User: What surface does this antibody Fv cover on the Spy/CpxP family protein refolding chaperone from Paraburkholderia?

Target: MKELHAELKITPAEEDQWAKVADVMRNHAKTVDDLIQRRHDNAQQQNAVENLQSWNEIARANAEGSKAMLDAFSALYTSMPDSQKKLADAAFRPTEAHTK

Starting Fv: VH: EVQLVESGAEVKKPGASVKVSCKASGYTFTYGYMHWVRQAPGQRLEWMGWIYTILGTTKYSQKFQDRVTITRDTSASTAYMELSSLRSEDTAIYYCARTPGYTFFNIGDLSLNALDYWGQGTLVTVSS VL: QSALTQPASVSGSPGQSITISCTGTSSDLGGNYYVSWFQQHPGKAPKLMLYDDSKRASGVSSRFSGSKSGNTASLTISGLQAEDEADYYCSSSKYRSKTVFGGGTKLTVL

Folding the sequences together gives this model.
């Protein structure tokens, strides 16, 4: 497994901007995790419309989290030296770690 | 490859505490939950609790809630289980096991409840 | 502490099919709960075989199948082989819930 902070080799000078990225990731995780739990808790009671509403809430939360991540990470990325940008580019390529 | 590697066997006296570590590799440690499950010799599997690794929030079995503390160090990709006030009946193999969690790249219910990868187990022996 | 009920032992001959049951209640297995099955050989950690009642884990033979009806889940192993001899555990959970294990079933291949 790769820890993103270590994988990017975040420097002491970058820690304040990294803290904003980390906050975005934690806030996104909390928001989506709470919505997933509510969806699972209500599974037997939901009609088709309520089921679609539940998925819509998760999709919107993911879109908002992705935008917040883009904003926070872009600021950090812009300040990175080229060698560090190469680490970041590799970390975000679509080759996913196995999550099944 | 996903791997969960636990710390070595422990021998403890009654009344002591033990802290078992579980180092994760091959996946993003902050995506999901780490569980602790124990198995006394010849006995069934017994769930102790979980930690949501990104937030550090926990849920404990009612049986263990007064004596167990589950923590993690995200920078080391490691979860910990500490069991205090040890008794002889705490002699068991202690496993860590993960459930995958939601990610930016994975939206769905599949595998979110499955203990899909397990550590090798840590034998804790409590004897006077 | 609740536990799911499994038979203590089951046996079969090579090539046969066997079924292991896992019984709970509507508050710990029925309804919105998801059942997993684990295989454990002596001295080894449990291995996930099935999850979400009937889905096979990666790399698990199609000889293993699962189902759930009401408050009973079932693991079926077809074409029994010697290496299938092991202990089998069911579990039940929901998202972010506690996990409840069955008492385990020893499968003997005669």

Reply: It covers a largely helical face, where the target's acidic Asp33 and Asp34 lie beside nonpolar Ala29, Val32 and Ile36. All structures and binding effects here are computed, with no experimental test. Antibody residues are marked heavy or light and numbered sequentially along each chain.

User: Is heavy F105N/light N32H harmful or helpful to the complex?

Reply: Harmful, as predicted against the starting design. Light Asn32 in CDR-L1 rests against target Gln44, while heavy Phe105 in CDR-H3 has no consistent contact. The candidate cannot be placed reliably, leaving the cause unclear.

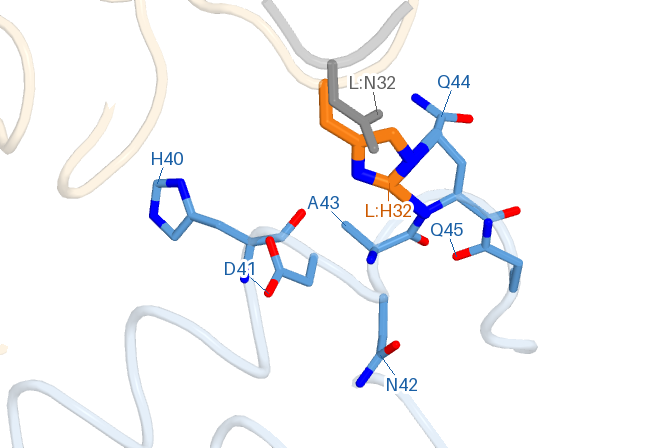
Light N32H near target His40 through Gln45, with the old side chain gray, the new orange and the target blue. Dashes in these pictures mark polar contacts in a single prediction; a bond that most other predictions lack is treated as absent in the text.

User: Should heavy F104L/N113D be considered a gain-of-binding variant?

Reply: No, it loses predicted binding. In CDR-H3, heavy Phe104 lies against target His28, Gly65, Ser66 and Met69, and heavy Asn113 grazes target His40. Leucine may cover less of the ring's patch, but no dependable model separates the swaps.

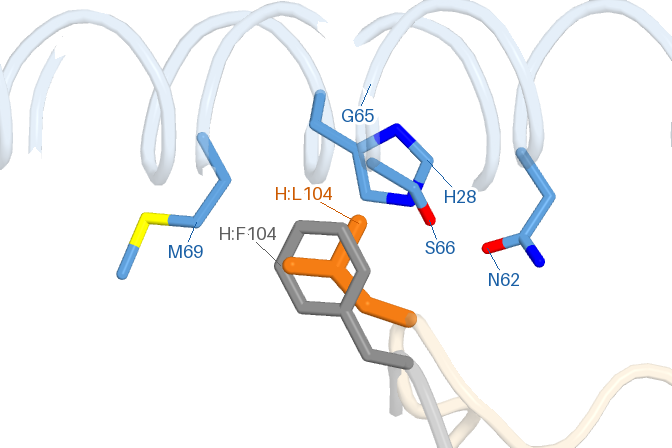
Heavy F104L near target His28, Asn62, Gly65, Ser66 and Met69.

User: Rate heavy Y33R/D116A: helps, hurts, or neutral?

Reply: It helps predicted binding and becomes the current lead. In CDR-H1, heavy Arg33 replaces tyrosine's hydrogen bond to target Asp33 with a salt bridge, and light Asn32 gains a hydrogen bond to the target's Asp41 backbone. Charge pairing is a plausible reason, though heavy Ala116 could contribute without steady contact.

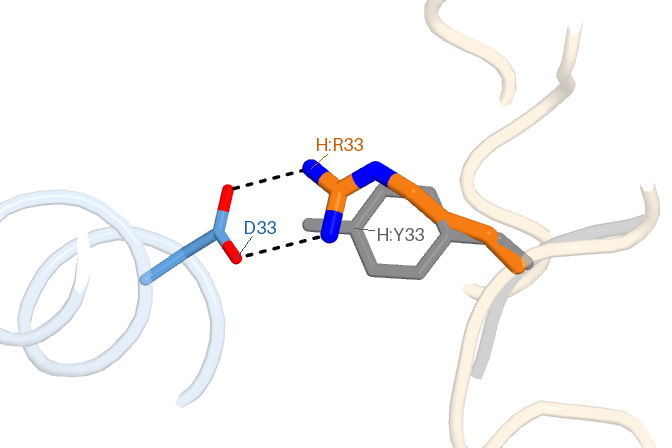
Heavy Y33R beside target Asp33.

User: True or false: heavy Y102E/light Y95R strengthens binding.

Reply: False; modelled binding gets much weaker. Heavy Tyr102 in CDR-H3 covers target Val32 and Ile36. Light Tyr95 in CDR-L3 hydrogen-bonds to target Asp33 and lies along Ile36, Gln37 and His40. The new contacts are uncertain, but charges probably suit this partly nonpolar stretch poorly.

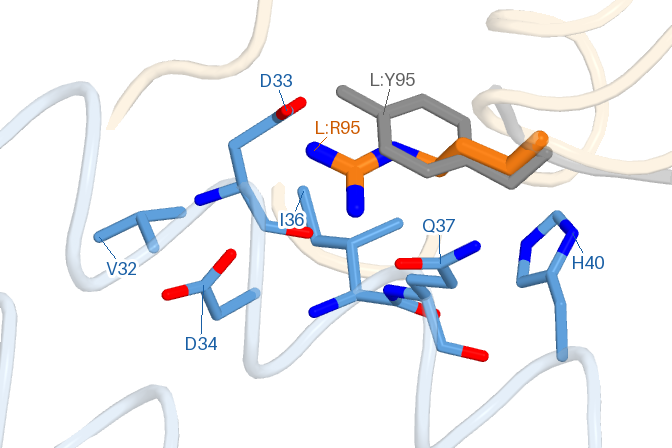
Light Y95R, overlaid on the earlier pose, near target Asp33, Ile36, Gln37 and His40.

User: Does light Y95V/R96N improve complementarity?

Reply: No, predicted binding worsens sharply. Besides the tyrosine ring, this removes light Arg96, which forms salt bridges with target Asp33 and Asp34 and hydrogen-bonds to Gln37. Short, neutral asparagine cannot reproduce that charge pairing, and no trustworthy arrangement emerges.

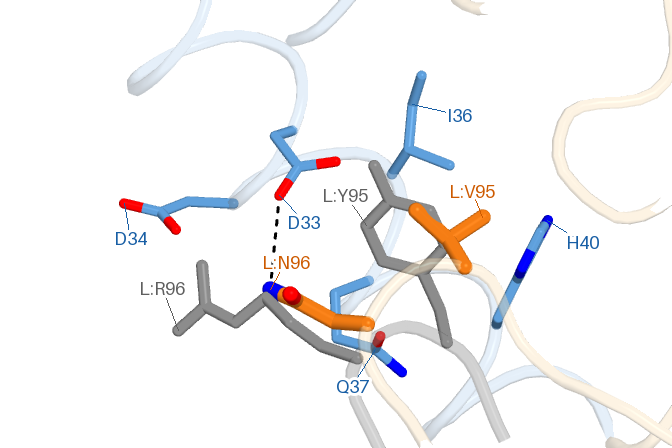
Light Y95V/R96N near target Asp33, Asp34, Ile36, Gln37 and His40.

User: Is heavy R33H harmful or helpful?

Reply: Very harmful, by prediction. This lone swap removes the arginine paired with target Asp33 and leaves the binding geometry uncertain. Histidine is shorter and mostly uncharged, suggesting that reach and charge matter here.

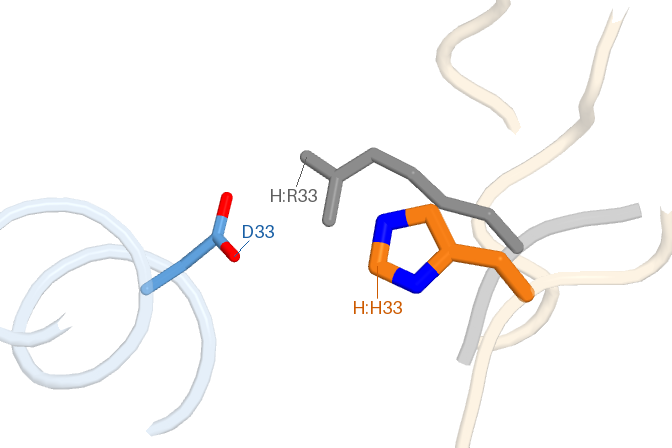
Heavy R33H beside target Asp33.

User: Is heavy T30S/R33H a gain-of-binding variant?

Reply: No, it is expected to lose binding. The salt bridge to target Asp33 disappears, and neither new CDR-H1 residue holds a contact. The antibody shifts, bringing heavy Phe29 onto target Met25 and heavy Tyr31 onto target His28, apparently without making up the loss.

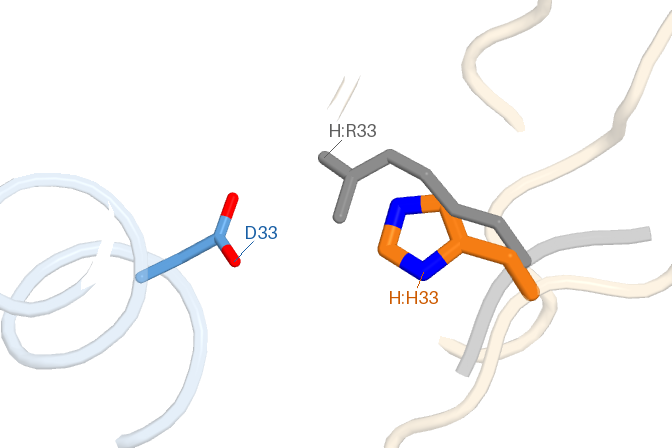
Heavy R33H in this candidate, with target Asp33.

User: How does heavy T28R/light R96I rate?

Reply: It hurts predicted binding badly. Heavy Thr28 in CDR-H1 has no regular partner, whereas light Arg96 engages both target aspartates, which nonpolar isoleucine cannot pair with. That is the likelier cause, though the swaps come together and the new geometry is unresolved.

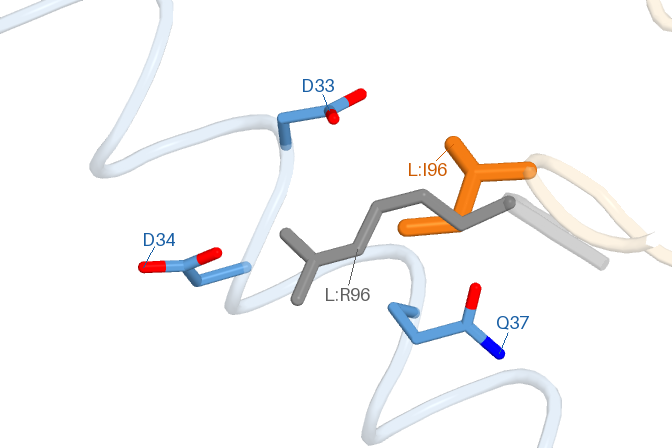
Light R96I near target Asp33, Asp34 and Gln37.

User: True or false: heavy T30V/light Y95V strengthens binding.

Reply: False; computed binding gets weaker. Light Val95 keeps only target Gln37, through packing and a backbone hydrogen bond, and seems too short to span Asp33, Ile36 and His40. Heavy position 30 still has no lasting contact, although heavy Phe29 and Tyr31 gain packing.

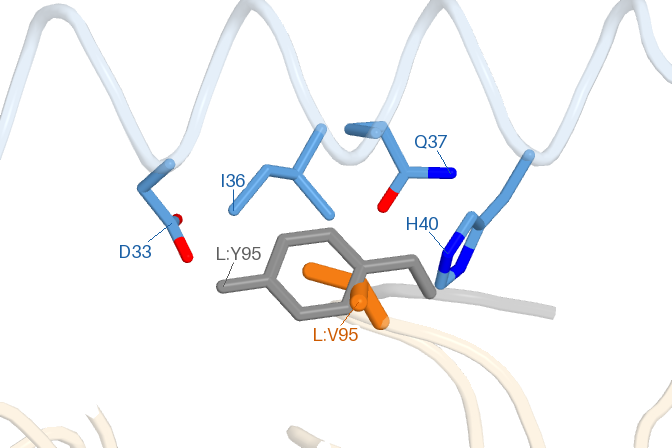
Light Y95V near target Asp33, Ile36, Gln37 and His40.

User: Does heavy Y52K improve the fit?

Reply: No, predicted binding worsens greatly. Heavy Tyr52 in CDR-H2 leans against target Asp33, and the lysine candidate has no reliable placement. Despite the nearby acid, this position seems to need a ring's packing more than a flexible positive charge.

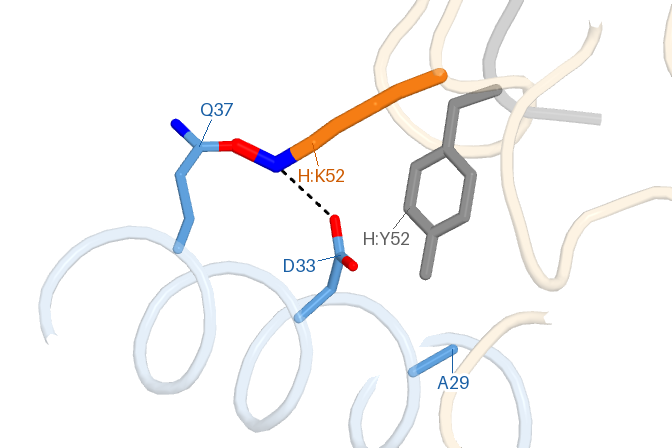
Heavy Y52K near target Ala29, Asp33 and Gln37.

User: Is heavy Y52G/I54L harmful or helpful?

Reply: Strongly harmful in the prediction. Glycine deletes the ring beside target Asp33, while leucine changes the branching where heavy Ile54 meets target Met25, Arg26 and Ala29. Either could disturb CDR-H2 packing; the model is too uncertain to say which.

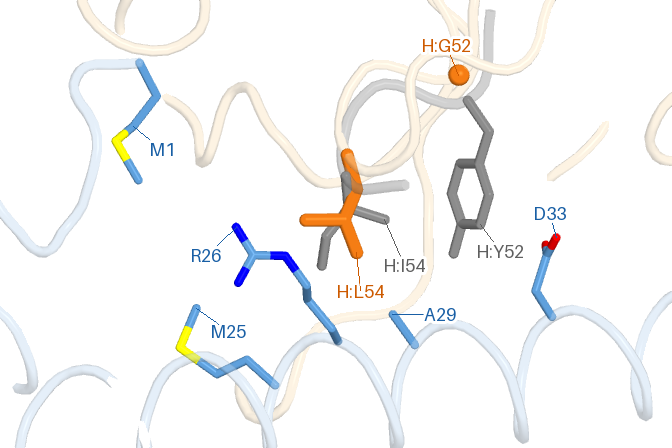
Heavy Y52G/I54L near target Met25, Arg26, Ala29 and Asp33.

User: Should heavy G32P/Y52F count as a gain of binding?

Reply: Yes, it gains predicted binding and becomes the current lead. Heavy Phe52 keeps target Asp33 and adds Ala29. As the antibody shifts, heavy Phe29 meets target Leu4 and Phe92, and heavy Tyr31 hydrogen-bonds to the target's Met25 backbone. Heavy Pro32, like the glycine, makes no steady contact but may stiffen CDR-H1. Neither swap can take sole credit.

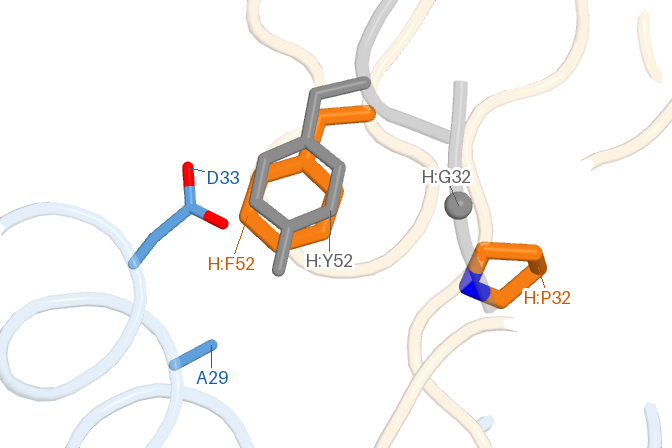
Heavy G32P/Y52F near target Ala29 and Asp33.

User: Rate heavy Y31F/light Y95A: helps, hurts, or neutral?

Reply: It hurts modelled binding severely. Lacking the hydroxyl, heavy Phe31 still touches target His28 and Ala29 but loses the hydrogen bonds to Met25 and His28. Light Ala95 retains only target Gln37. Both losses may matter, along with contacts lost elsewhere, despite a new hydrogen bond from light Tyr34 to the target's His40 backbone.

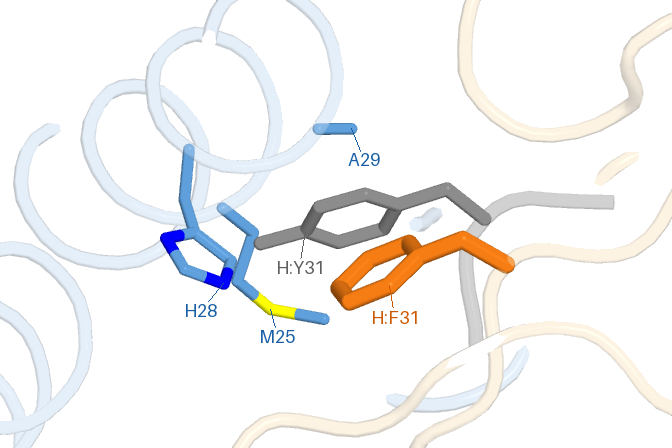
Heavy Y31F near target Met25, His28 and Ala29.

User: True or false: heavy T28Y/Y31W strengthens binding.

Reply: False; predicted binding is essentially unchanged, so the current lead stays. Heavy Tyr28 extends threonine's contact with target Glu3 to Leu4 and Glu7, hydrogen-bonding to the latter. Heavy Trp31 preserves tyrosine's packing but drops its hydrogen bonds. Gains and losses may cancel.

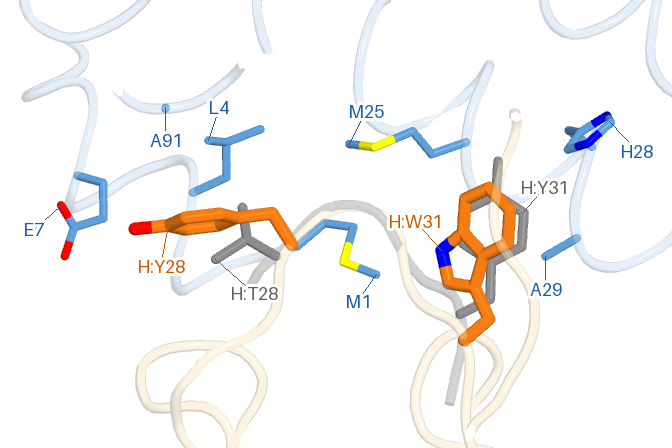
Heavy T28Y/Y31W near target Leu4, Glu7, Met25, His28 and Ala29.

User: Does heavy F52S/T103S improve complementarity?

Reply: No, computed binding worsens. Heavy Ser52 loses the ring's contacts with target Ala29 and Asp33, and heavy Arg33 loses its salt bridge. Heavy position 103 brushes target His28 and Asn62 either way, so the missing ring is the likelier cause.

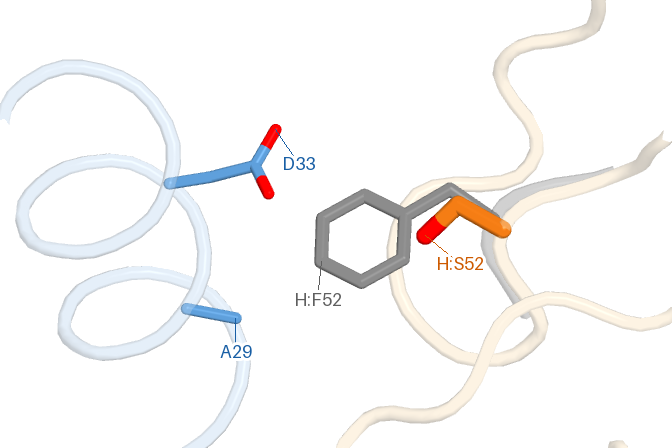
Heavy F52S near target Ala29 and Asp33.

User: Is heavy Y102F harmful or helpful?

Reply: Helpful by prediction, making it the current lead. Heavy Phe102 gives up a hydrogen bond to target Asp33, keeps packing against Val32, Asp33 and Ile36, and adds Ala29. A plain ring may suit this mostly nonpolar patch better, even though heavy Tyr31 loses its hold on target Met25.

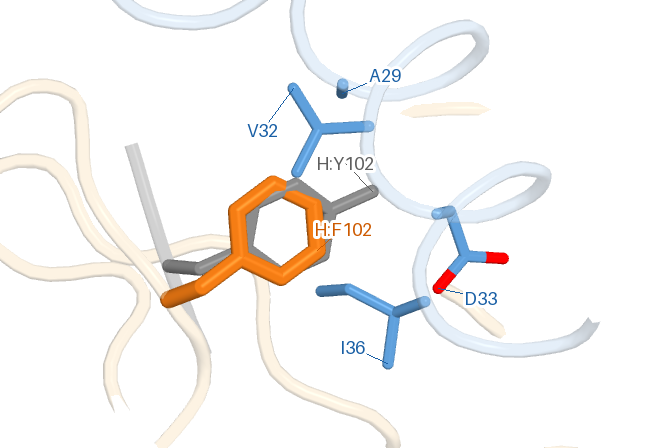
Heavy Y102F near target Ala29, Val32, Asp33 and Ile36.

User: Is heavy Y31P/F52T a gain-of-binding variant?

Reply: No, predicted binding falls steeply. It removes heavy Tyr31, which hydrogen-bonds to target His28, and heavy Phe52, which covers target Ala29 and Asp33. Smaller side chains probably leave gaps, and proline may distort the loop, but no credible placement shows this.

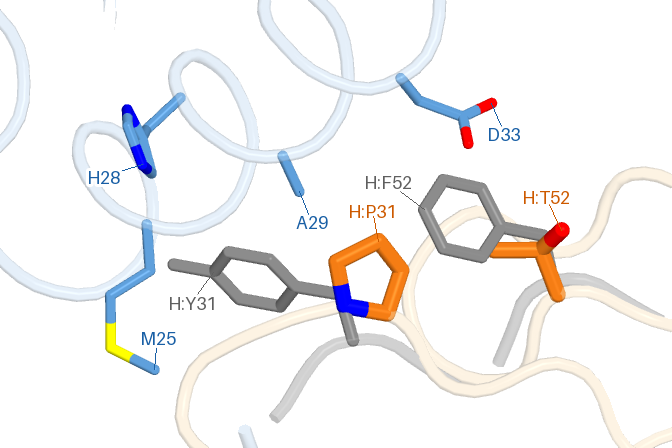
Heavy Y31P/F52T near target Met25, His28, Ala29 and Asp33.

User: Which design is best overall?

Reply: The one carrying heavy G32P/Y33R/Y52F/Y102F/D116A, with the light chain unchanged. Its predicted binding is far better than the starting design's, with moderate confidence in the modelled interface.

Final Fv: VH: EVQLVESGAEVKKPGASVKVSCKASGYTFTYPRMHWVRQAPGQRLEWMGWIFTILGTTKYSQKFQDRVTITRDTSASTAYMELSSLRSEDTAIYYCARTPGFTFFNIGDLSLNALAYWGQGTLVTVSS VL: QSALTQPASVSGSPGQSITISCTGTSSDLGGNYYVSWFQQHPGKAPKLMLYDDSKRASGVSSRFSGSKSGNTASLTISGLQAEDEADYYCSSSKYRSKTVFGGGTKLTVL

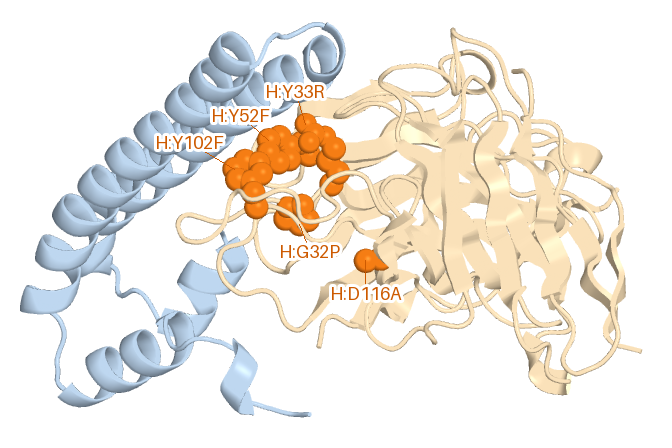
The final complex, with the target pale blue, the antibody pale orange and side chains that differ from the start as orange spheres.

User: What does this target want from a binder?

Reply: The predictions favor arginines at heavy 33 and light 96 around target Asp33, with the latter also reaching Asp34. They favor aromatic packing alongside: phenylalanine at heavy 52, 102 and 104, and tyrosine at light 95 and heavy 31, where it also hydrogen-bonds. Tryptophan at heavy 31 appears tolerable together with heavy Tyr28.

They disfavor histidine at heavy 33, lysine at heavy 52, shrinking these rings, removing light Arg96, and placing charges over target Val32 and Ile36. Single swaps support the preferences at heavy 33, 52 and 102; the rest are inferred from paired swaps and modelled contacts.